Nanobody Variants Against a Bacteroidales Acyltransferase

The surface this nanobody covers on its target, an acyltransferase from Bacteroidales, is a stretch of neighbouring strands and the loops beside them. All structures and binding effects described here come from computation, not measurement.

Target sequence: MKVGLLQIGRHGVGTIDLKKSRTMLEISGTLMVLGKASIGSGSKISIATNAVLTLGDDFLMTGRSSIICQKAISFGEHCLLSWDILIMDTDFHEILNQEDEIINLPKPIHIGTHVWIGCRTTILKGVDIADNTIIAACSTISCNVSKSNVIYGDNGRILKEGVRWLR

Starting nanobody: EVQLVESGGGLVQAGGSLRLSCAASGFTSDVLYDGWYRQAPGKQRVVVASINSRGTTVYANSVKGRFTISRDNAKNTVYLQMNSLKPEDTAVYYCARFYRENGQLELSWGQGTQVTVSS

Modelled complex:
Amino acid sequence: MKVGLLQIGRHGVGTIDLKKSRTMLEISGTLMVLGKASIGSGSKISIATNAVLTLGDDFLMTGRSSIICQKAISFGEHCLLSWDILIMDTDFHEILNQEDEIINLPKPIHIGTHVWIGCRTTILKGVDIADNTIIAACSTISCNVSKSNVIYGDNGRILKEGVRWLR
Amino acid sequence: EVQLVESGGGLVQAGGSLRLSCAASGFTSDVLYDGWYRQAPGKQRVVVASINSRGTTVYANSVKGRFTISRDNAKNTVYLQMNSLKPEDTAVYYCARFYRENGQLELSWGQGTQVTVSS
């Protein structure tokens, strides 16, 4: 399991025009593909200098989604990302407190093994998502979600416990 | 906070070998992965090898078959065995560790160690 296979632009969903939707890679840092990975059309991956994006085996991002990595973003095995997803470990611009200290530096993201992220979901800096979870469609996740076998909604609200999912 | 200190760099003739060590200090309870990276003058830092928490290793194509990453959990140390060195391997080598500490994700870098391979 040491050779990654990265497929780009082969997946589509019904809402993506494959002929008009190219996937863009802007990689100044490191992309580590730990097995098979598939990134659908219309997507963007941006990895800044000294940043590391790690994709576990059997990674699928179905389309029109963005991963913006300025520090570190890591996925475990068997992750499924639907479409129109934004994952970014940075706010891009600095926020200063009254003492002129930066309070929003980039912070790593970790998404565990066997996580299903529903469409139109945003995952923000510093978020740590437990194994075997589901993130409901149209969620913004800005805090850790630490319990496995749960459906999480907006702001990490637990929608249902005691679940599992199949691809 | 994890502090990483690389050692074992130096000057070596082409075809030679070196073993780099990355000693981690500070208390960590959950290491997600360790990696070795290198940066040649005027170039970007790139991955050389990584090892995850399950022991799965990945290598850059340019070093596959020549370099071996390993980890000694008892000594909290990560190694890079570099064999059959080429002038193209000349770079500053950095180790990095991605881990959880006190509920927070952290990525720590070492200070780097110079490897120079002369022809």

Residues are numbered sequentially along each chain, without an antibody numbering scheme. At the start, the binder's CDR3 loop lies over target Ala72, Pro108, His110 and Asp128, its CDR1 and CDR2 loops meet around target Met32, and its framework reaches target Thr30 and Val52. Every mutation is in the binder, and each round is built on and compared with the best design so far.

1. Tyr33 in CDR1 rests against target Met32, and Leu105 in CDR3 against target Pro108, Ile109, His110 and Asp128. Is Tyr33→Trp/Leu105→Pro predicted to improve on the start? Prediction: Yes, a large improvement, and both mutations are carried forward. Trp33 keeps target Met32, reaches Val52 and hydrogen-bonds to Ser74, while Pro105 keeps leucine's partners. Binder Gln44, Phe98 and Arg100 also gain contacts. The larger ring may cover the strands better, though this round cannot separate the two mutations.

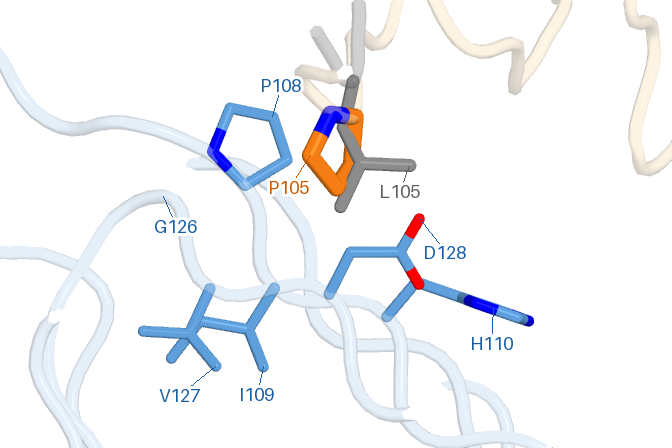
Leu105→Pro, with the old side chain gray, the new one orange, and target residues including Pro108, His110 and Asp128 blue. Here and below, any dashes link polar atoms that lie close in one sampled model; only those that persist from model to model count as bonds in the text.

2. Asn52 in CDR2 has no lasting contact with the target. Is Asn52→Thr expected to give the target a stronger partner? Prediction: Yes, a stronger partner, and Thr52 is kept. It only grazes target Leu34, so the contacts do little to explain the gain.

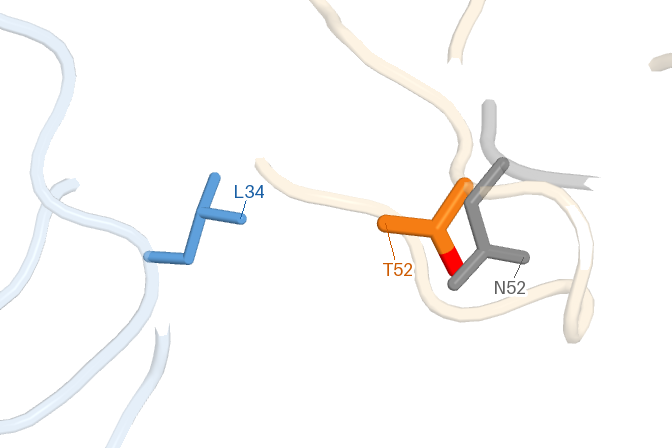
Asn52→Thr beside target Leu34.

3. Arg100 in CDR3 hydrogen-bonds to target His110 and forms a salt bridge with Asp128, and binder Pro105 lies against the same patch. With Arg100→Asn/Pro105→Lys, would the modelled binder hold on more firmly? Prediction: No, far less firmly. No reliable binding position emerges. Asparagine lacks arginine's reach and charge, and lysine puts a charge where a nonpolar ring sat, so either could be responsible.

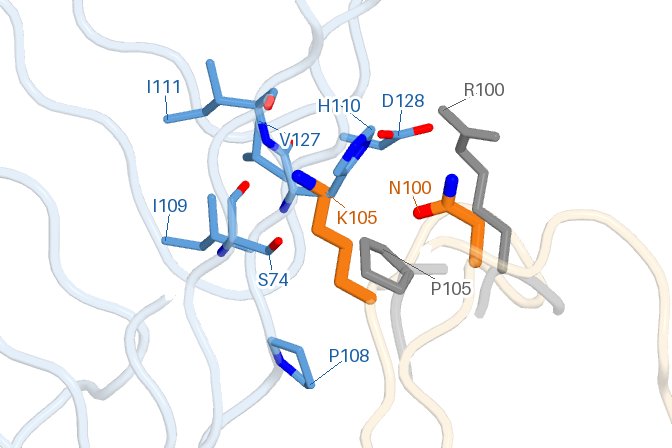
Arg100→Asn/Pro105→Lys, overlaid on the earlier pose, near target Pro108, His110 and Asp128.

4. Trp33 touches target Met32, Val52 and Ser74, while binder Arg100 engages target His110 and Asp128. Is Trp33→Met/Arg100→Ala computed to be favourable or unfavourable for binding? Prediction: Strongly unfavourable. The variant cannot be placed with confidence. Losing an aromatic ring, two hydrogen-bonding side chains and a charge pair probably costs too much, but each mutation's share is unknown.

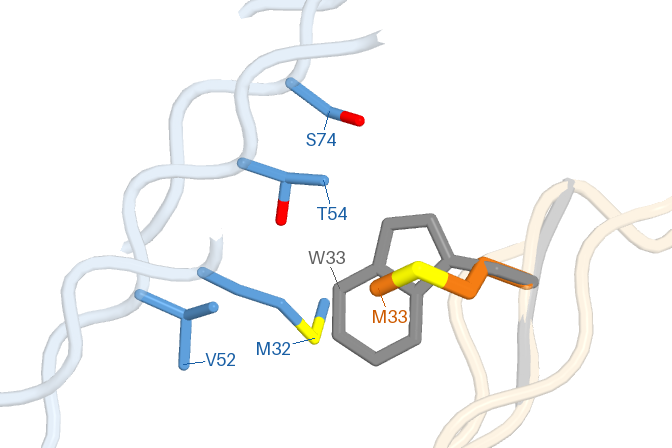
Trp33→Met, overlaid on the earlier pose, near target Met32, Val52, Thr54 and Ser74.

5. In CDR2, Val58 nestles against target Met1, Val3 and Leu34, and binder Tyr59 skims the first two. Binder Pro105 covers target Pro108 to His110 and Asp128. Is Val58→Trp/Tyr59→Trp/Pro105→Tyr predicted to be an improvement? Prediction: No, a large step backward. The complex has no dependable arrangement. All three side chains grow, so crowding is a plausible cause.

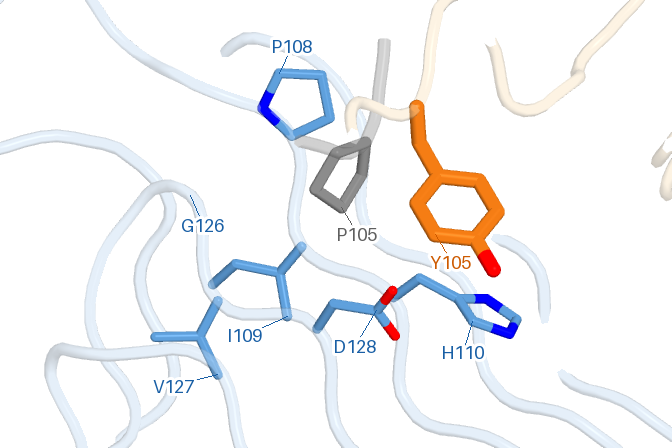
Pro105→Tyr among target Pro108, Ile109, His110 and Asp128.

6. Pro105 sits against target Pro108, Ile109, His110 and Asp128. Is Pro105→Leu alone expected to make a stronger partner? Prediction: No, an equivalent one, and proline stays. Leucine meets the same residues, although binder Arg100 fits less closely against target Asp128. Either nonpolar side chain seems to serve, which suggests that Trp33 supplied most of the gain in round 1.

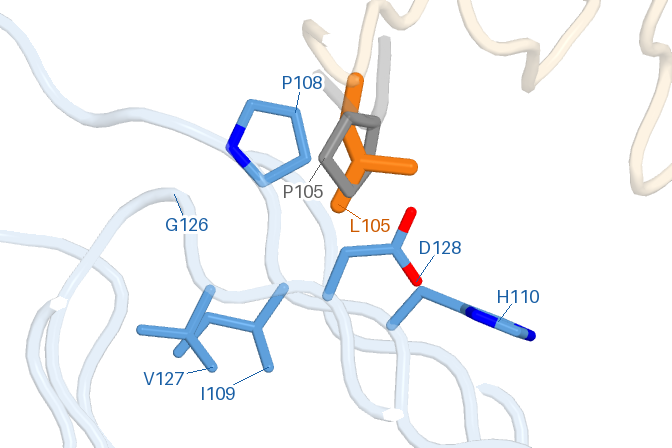
Pro105→Leu among target Pro108, Ile109, His110 and Asp128.

7. Thr57 in CDR2 has no regular target partner, whereas Phe98 in CDR3 spans target Ala72, Ser74, Pro108 and His110. With Thr57→Ile/Phe98→Leu, would the modelled grip be firmer? Prediction: No, less firm. Ile57 likewise finds no partner, and Leu98 retains only target Pro108, though binder Leu107 picks up target Lys71. The likelier cause is the loss of the broad ring that bridged the strands, but Ile57 cannot be excluded.

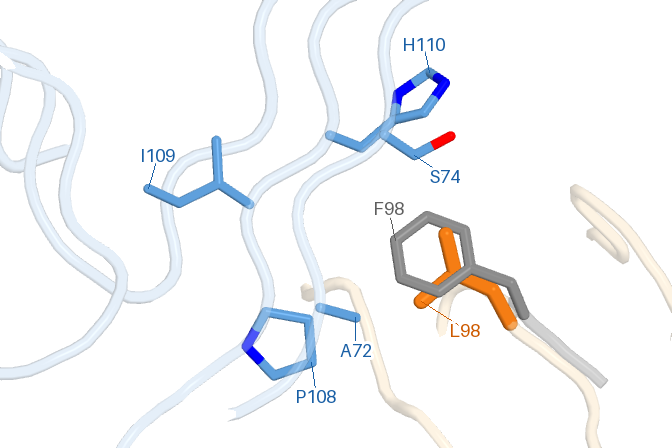
Phe98→Leu beside target Ala72, Ser74, Pro108 and His110.

8. Thr52 grazes target Leu34, binder Val58 meets target Met1, Val3 and Leu34, and binder Phe98 bridges target Ala72 and His110. Is Thr52→Asn/Val58→Asp/Phe98→Leu computed to be favourable or unfavourable? Prediction: Strongly unfavourable. No trustworthy pose results. The variant undoes round 2, brings a negative charge to a hydrophobic patch and removes the bridging ring, and these costs may add up.

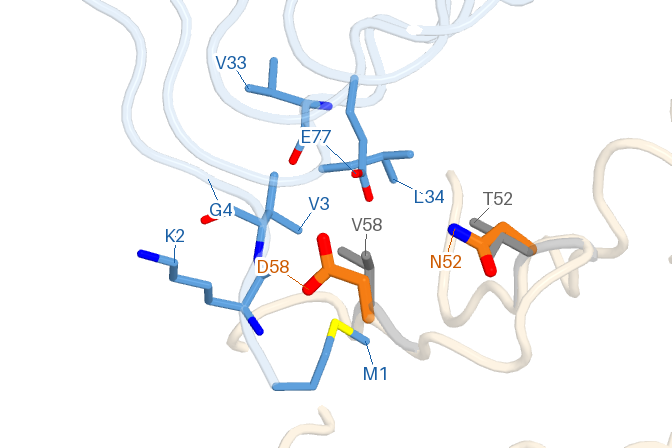
Thr52→Asn/Val58→Asp, overlaid on the earlier pose, near target Met1, Val3 and Leu34.

9. Val58 and, more faintly, Tyr59 touch target Met1 and Val3, while binder Pro105 rests on target Pro108 to His110 and Asp128. Is Val58→Leu/Tyr59→Arg/Pro105→His predicted to improve on the best design so far? Prediction: No, a large step backward. The binder's placement is uncertain, so contacts offer no explanation. A polar ring may suit position 105 poorly, but the CDR2 mutations could matter as much.

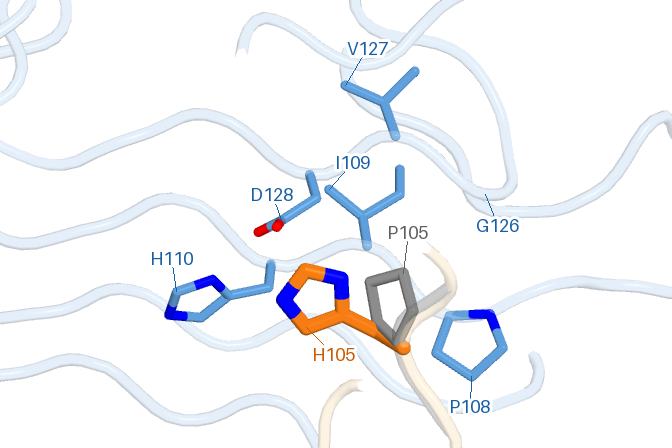
Pro105→His, overlaid on the earlier pose, near target Pro108, His110 and Asp128.

10. Pro105 presents a nonpolar ring to target Pro108, Ile109, His110 and Asp128. Is Pro105→Thr expected to give the target a stronger partner? Prediction: No, a much weaker one. Thr105 hydrogen-bonds to target Asp128 but leaves Ile109. Binder Trp33 gains a hydrogen bond to target Thr54, yet binder Ser50, Val58 and Phe98 lose their fit against target Met32, Leu34 and His110, respectively. Since leucine is tolerated, threonine's polarity or its branching near the backbone may shift the whole interface, outweighing the new hydrogen bonds.

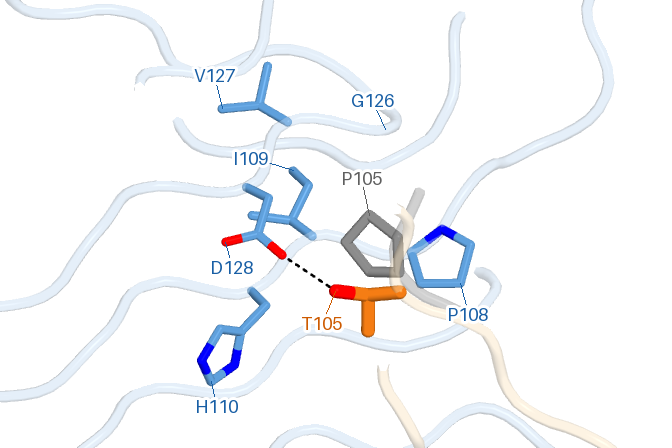
Pro105→Thr among target Pro108, Ile109, His110 and Asp128.

11. Thr57 has no lasting contact, Tyr59 skims target Met1 and Val3, and Leu107 in CDR3 covers target Val52 and Ala72. With Thr57→Ile/Tyr59→Leu/Leu107→Arg, would the modelled binder hold on more firmly? Prediction: No, far less firmly. It settles into no convincing position. Arginine's charge on a hydrophobic patch is a likely cause, though it is not tested alone.

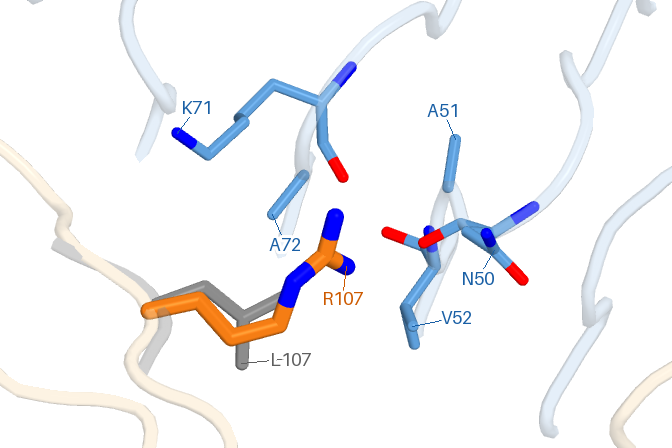
Leu107→Arg, overlaid on the earlier pose, near target Val52, Lys71 and Ala72.

12. Phe98 lies across target Ala72, Ser74, Pro108 and His110. Is Phe98→Pro computed to be favourable or unfavourable for binding? Prediction: Strongly unfavourable. This single mutation leaves no reliable pose. Proline cannot cover the same area, and its constrained backbone may also distort the base of CDR3.

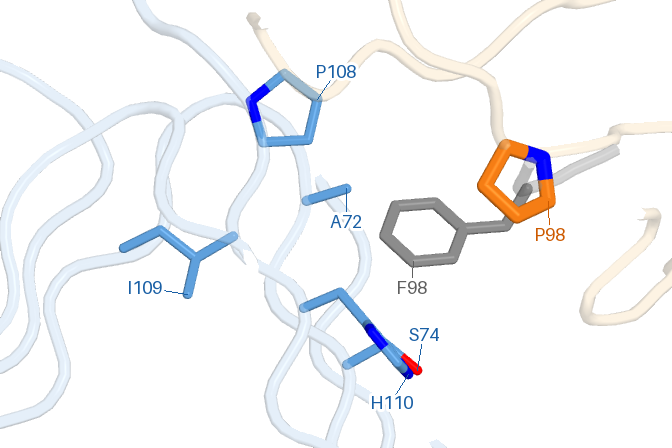
Phe98→Pro, overlaid on the earlier pose, near target Ala72, Ser74, Pro108 and His110.

13. Thr57 lacks a steady partner, while Phe98 and Pro105 share target Pro108 and His110. Is Thr57→Asp/Phe98→Leu/Pro105→Leu predicted to be an improvement? Prediction: No, a large step backward. The binding geometry is unresolved. Leu105 alone is neutral in round 6, so suspicion falls on the lost ring, the new charge at position 57, or the combination.

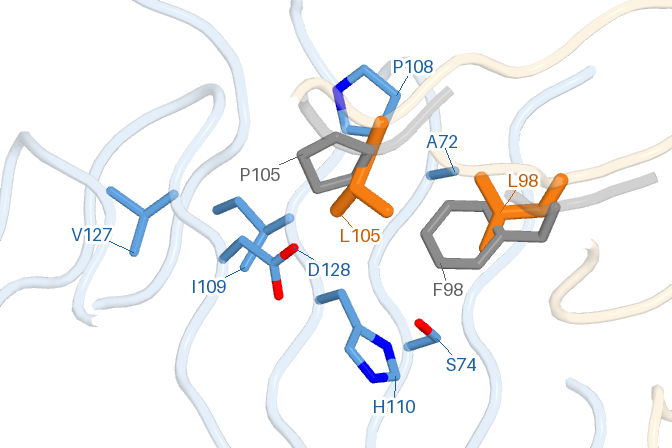
Phe98→Leu/Pro105→Leu beside target Ala72, Pro108, His110 and Asp128.

14. Trp33 contacts target Met32, Val52 and Ser74. In CDR3, Glu106 only brushes target Pro108, and binder Leu107 covers target Val52 and Ala72. Is Trp33→Tyr/Glu106→Asp/Leu107→Phe expected to make a stronger partner? Prediction: Yes, a stronger partner, and all three mutations are carried forward. Tyr33 keeps target Met32 and hydrogen-bonds to Thr54. Binder Asp106 forms a salt bridge with target Lys71, binder Phe107 keeps leucine's partners, and framework Trp109 now hydrogen-bonds to the backbone of target Asn50. Together these gains apparently outweigh the losses, which include the salt bridge between binder Arg54 and target Glu77. The result does not show that tyrosine itself beats tryptophan.

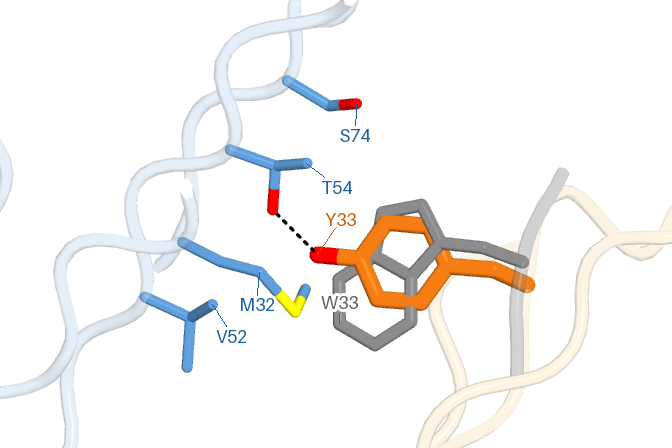
Trp33→Tyr beside target Met32, Val52, Thr54 and Ser74.

15. Tyr59 now grazes only target Met1, and binder Phe107 rests on target Val52 and Ala72. With Tyr59→Thr/Phe107→Met, would the modelled grip be firmer? Prediction: No, less firm. Thr59 lightly touches target Met1 and Lys2, and binder Met107 keeps the ring's partners. However, binder Trp109 loses its hydrogen bond, and binder Val47 and Val58 slip off target Met1. A flexible chain may brace the interface less well than a ring, although Thr59 could contribute.

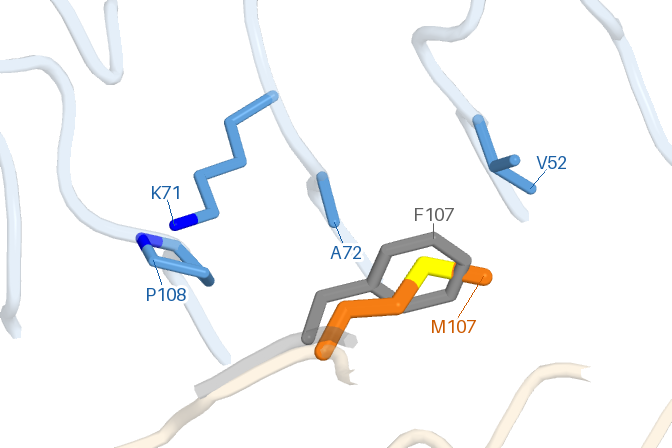
Phe107→Met beside target Val52, Lys71, Ala72 and Pro108.

16. Ser50 in CDR2 brushes target Met32, while binder Arg100 and Asp106 pair with target Asp128 and Lys71, respectively. Is Ser50→Asp/Arg100→Glu/Asp106→Tyr computed to be favourable or unfavourable? Prediction: Strongly unfavourable. No credible arrangement appears. Both salt bridges lose their binder halves, and Glu100 would probably repel target Asp128, though no single mutation can be blamed.

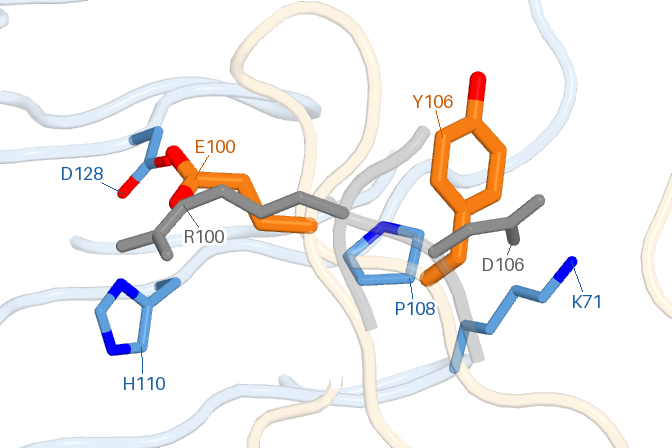
Arg100→Glu/Asp106→Tyr, overlaid on the earlier pose, near target Lys71, His110 and Asp128.

17. Phe107 lays its ring over target Val52 and Ala72. Is Phe107→Leu alone predicted to improve on the best design so far? Prediction: No, a step backward. Leucine touches the same pair, and binder Val58 and Pro105 regain target Leu34 and Ile109. But Val58 leaves target Met1, and binder Trp109 loses both its hydrogen bond and its close fit with target Asn50. As in round 15, the ring seems to help by positioning its neighbours, so it probably supplies part of the gain in round 14.

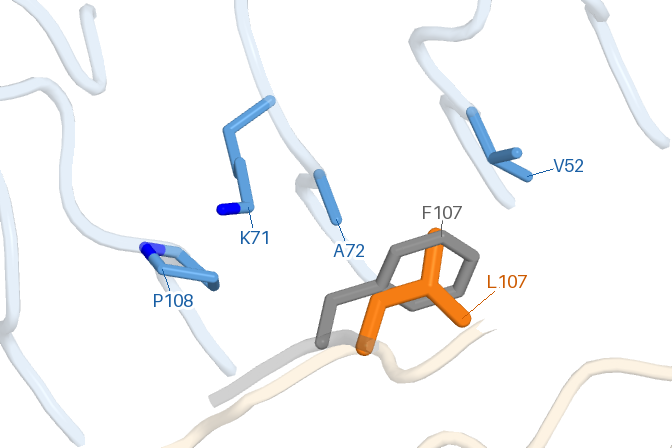
Phe107→Leu beside target Val52, Lys71, Ala72 and Pro108.

18. Phe98 now contacts target Ala72, Ile73, Ser74, Pro108 and His110. Is Phe98→Arg expected to give the target a stronger partner? Prediction: No, a much weaker one. The binder cannot be positioned reliably. Arginine is large too, but burying its charge on this largely uncharged patch is probably costly.

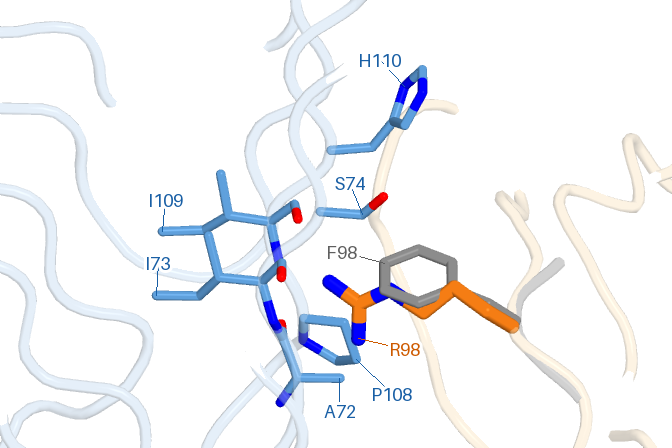
Phe98→Arg, overlaid on the earlier pose, near target Ala72, Ile73, Ser74, Pro108 and His110.

The best design overall comes from round 14. It differs from the start by Asn52→Thr/Leu105→Pro/Glu106→Asp/Leu107→Phe, with position 33 back at tyrosine. It is predicted to be far better than the start, and its interface is modelled with confidence.

Final nanobody: EVQLVESGGGLVQAGGSLRLSCAASGFTSDVLYDGWYRQAPGKQRVVVASITSRGTTVYANSVKGRFTISRDNAKNTVYLQMNSLKPEDTAVYYCARFYRENGQPDFSWGQGTQVTVSS

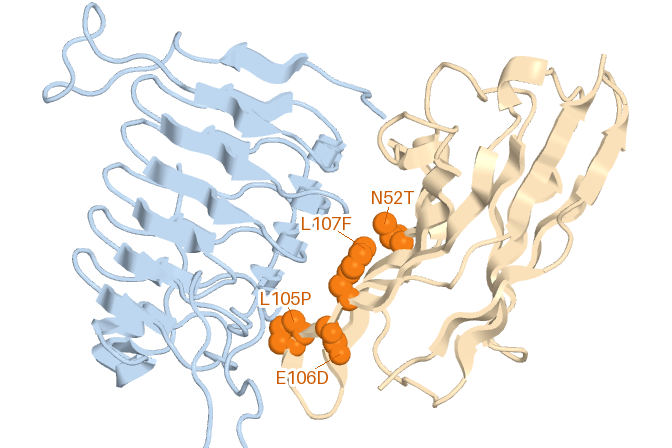
The whole final complex, with the target pale blue, the binder pale orange and the side chains that differ from the start as orange spheres.

The predictions favour a binder whose CDR3 lays two aromatic rings on the target's strands: Phe98 between target Ala72 and His110, and Phe107 over target Val52 and Ala72, where it appears to help framework Trp109 reach target Asn50. They favour nonpolar proline or leucine at binder position 105. Around this core, binder Arg100 and Asp106 complement the charges of target Asp128 and Lys71, though neither is tested alone.

Outside CDR3, the favoured designs carry a hydrogen-bonding aromatic at position 33 against target Met32, threonine at 52, and a compact hydrophobic valine at 58 beside target Met1 and Val3. The clearest things to avoid, judging by single mutations, are proline or arginine at 98, threonine at 105 and, less severely, leucine at 107. More tentatively, the combined mutations argue against removing the salt bridges of CDR3, placing charges on hydrophobic patches, or enlarging several interface side chains at once.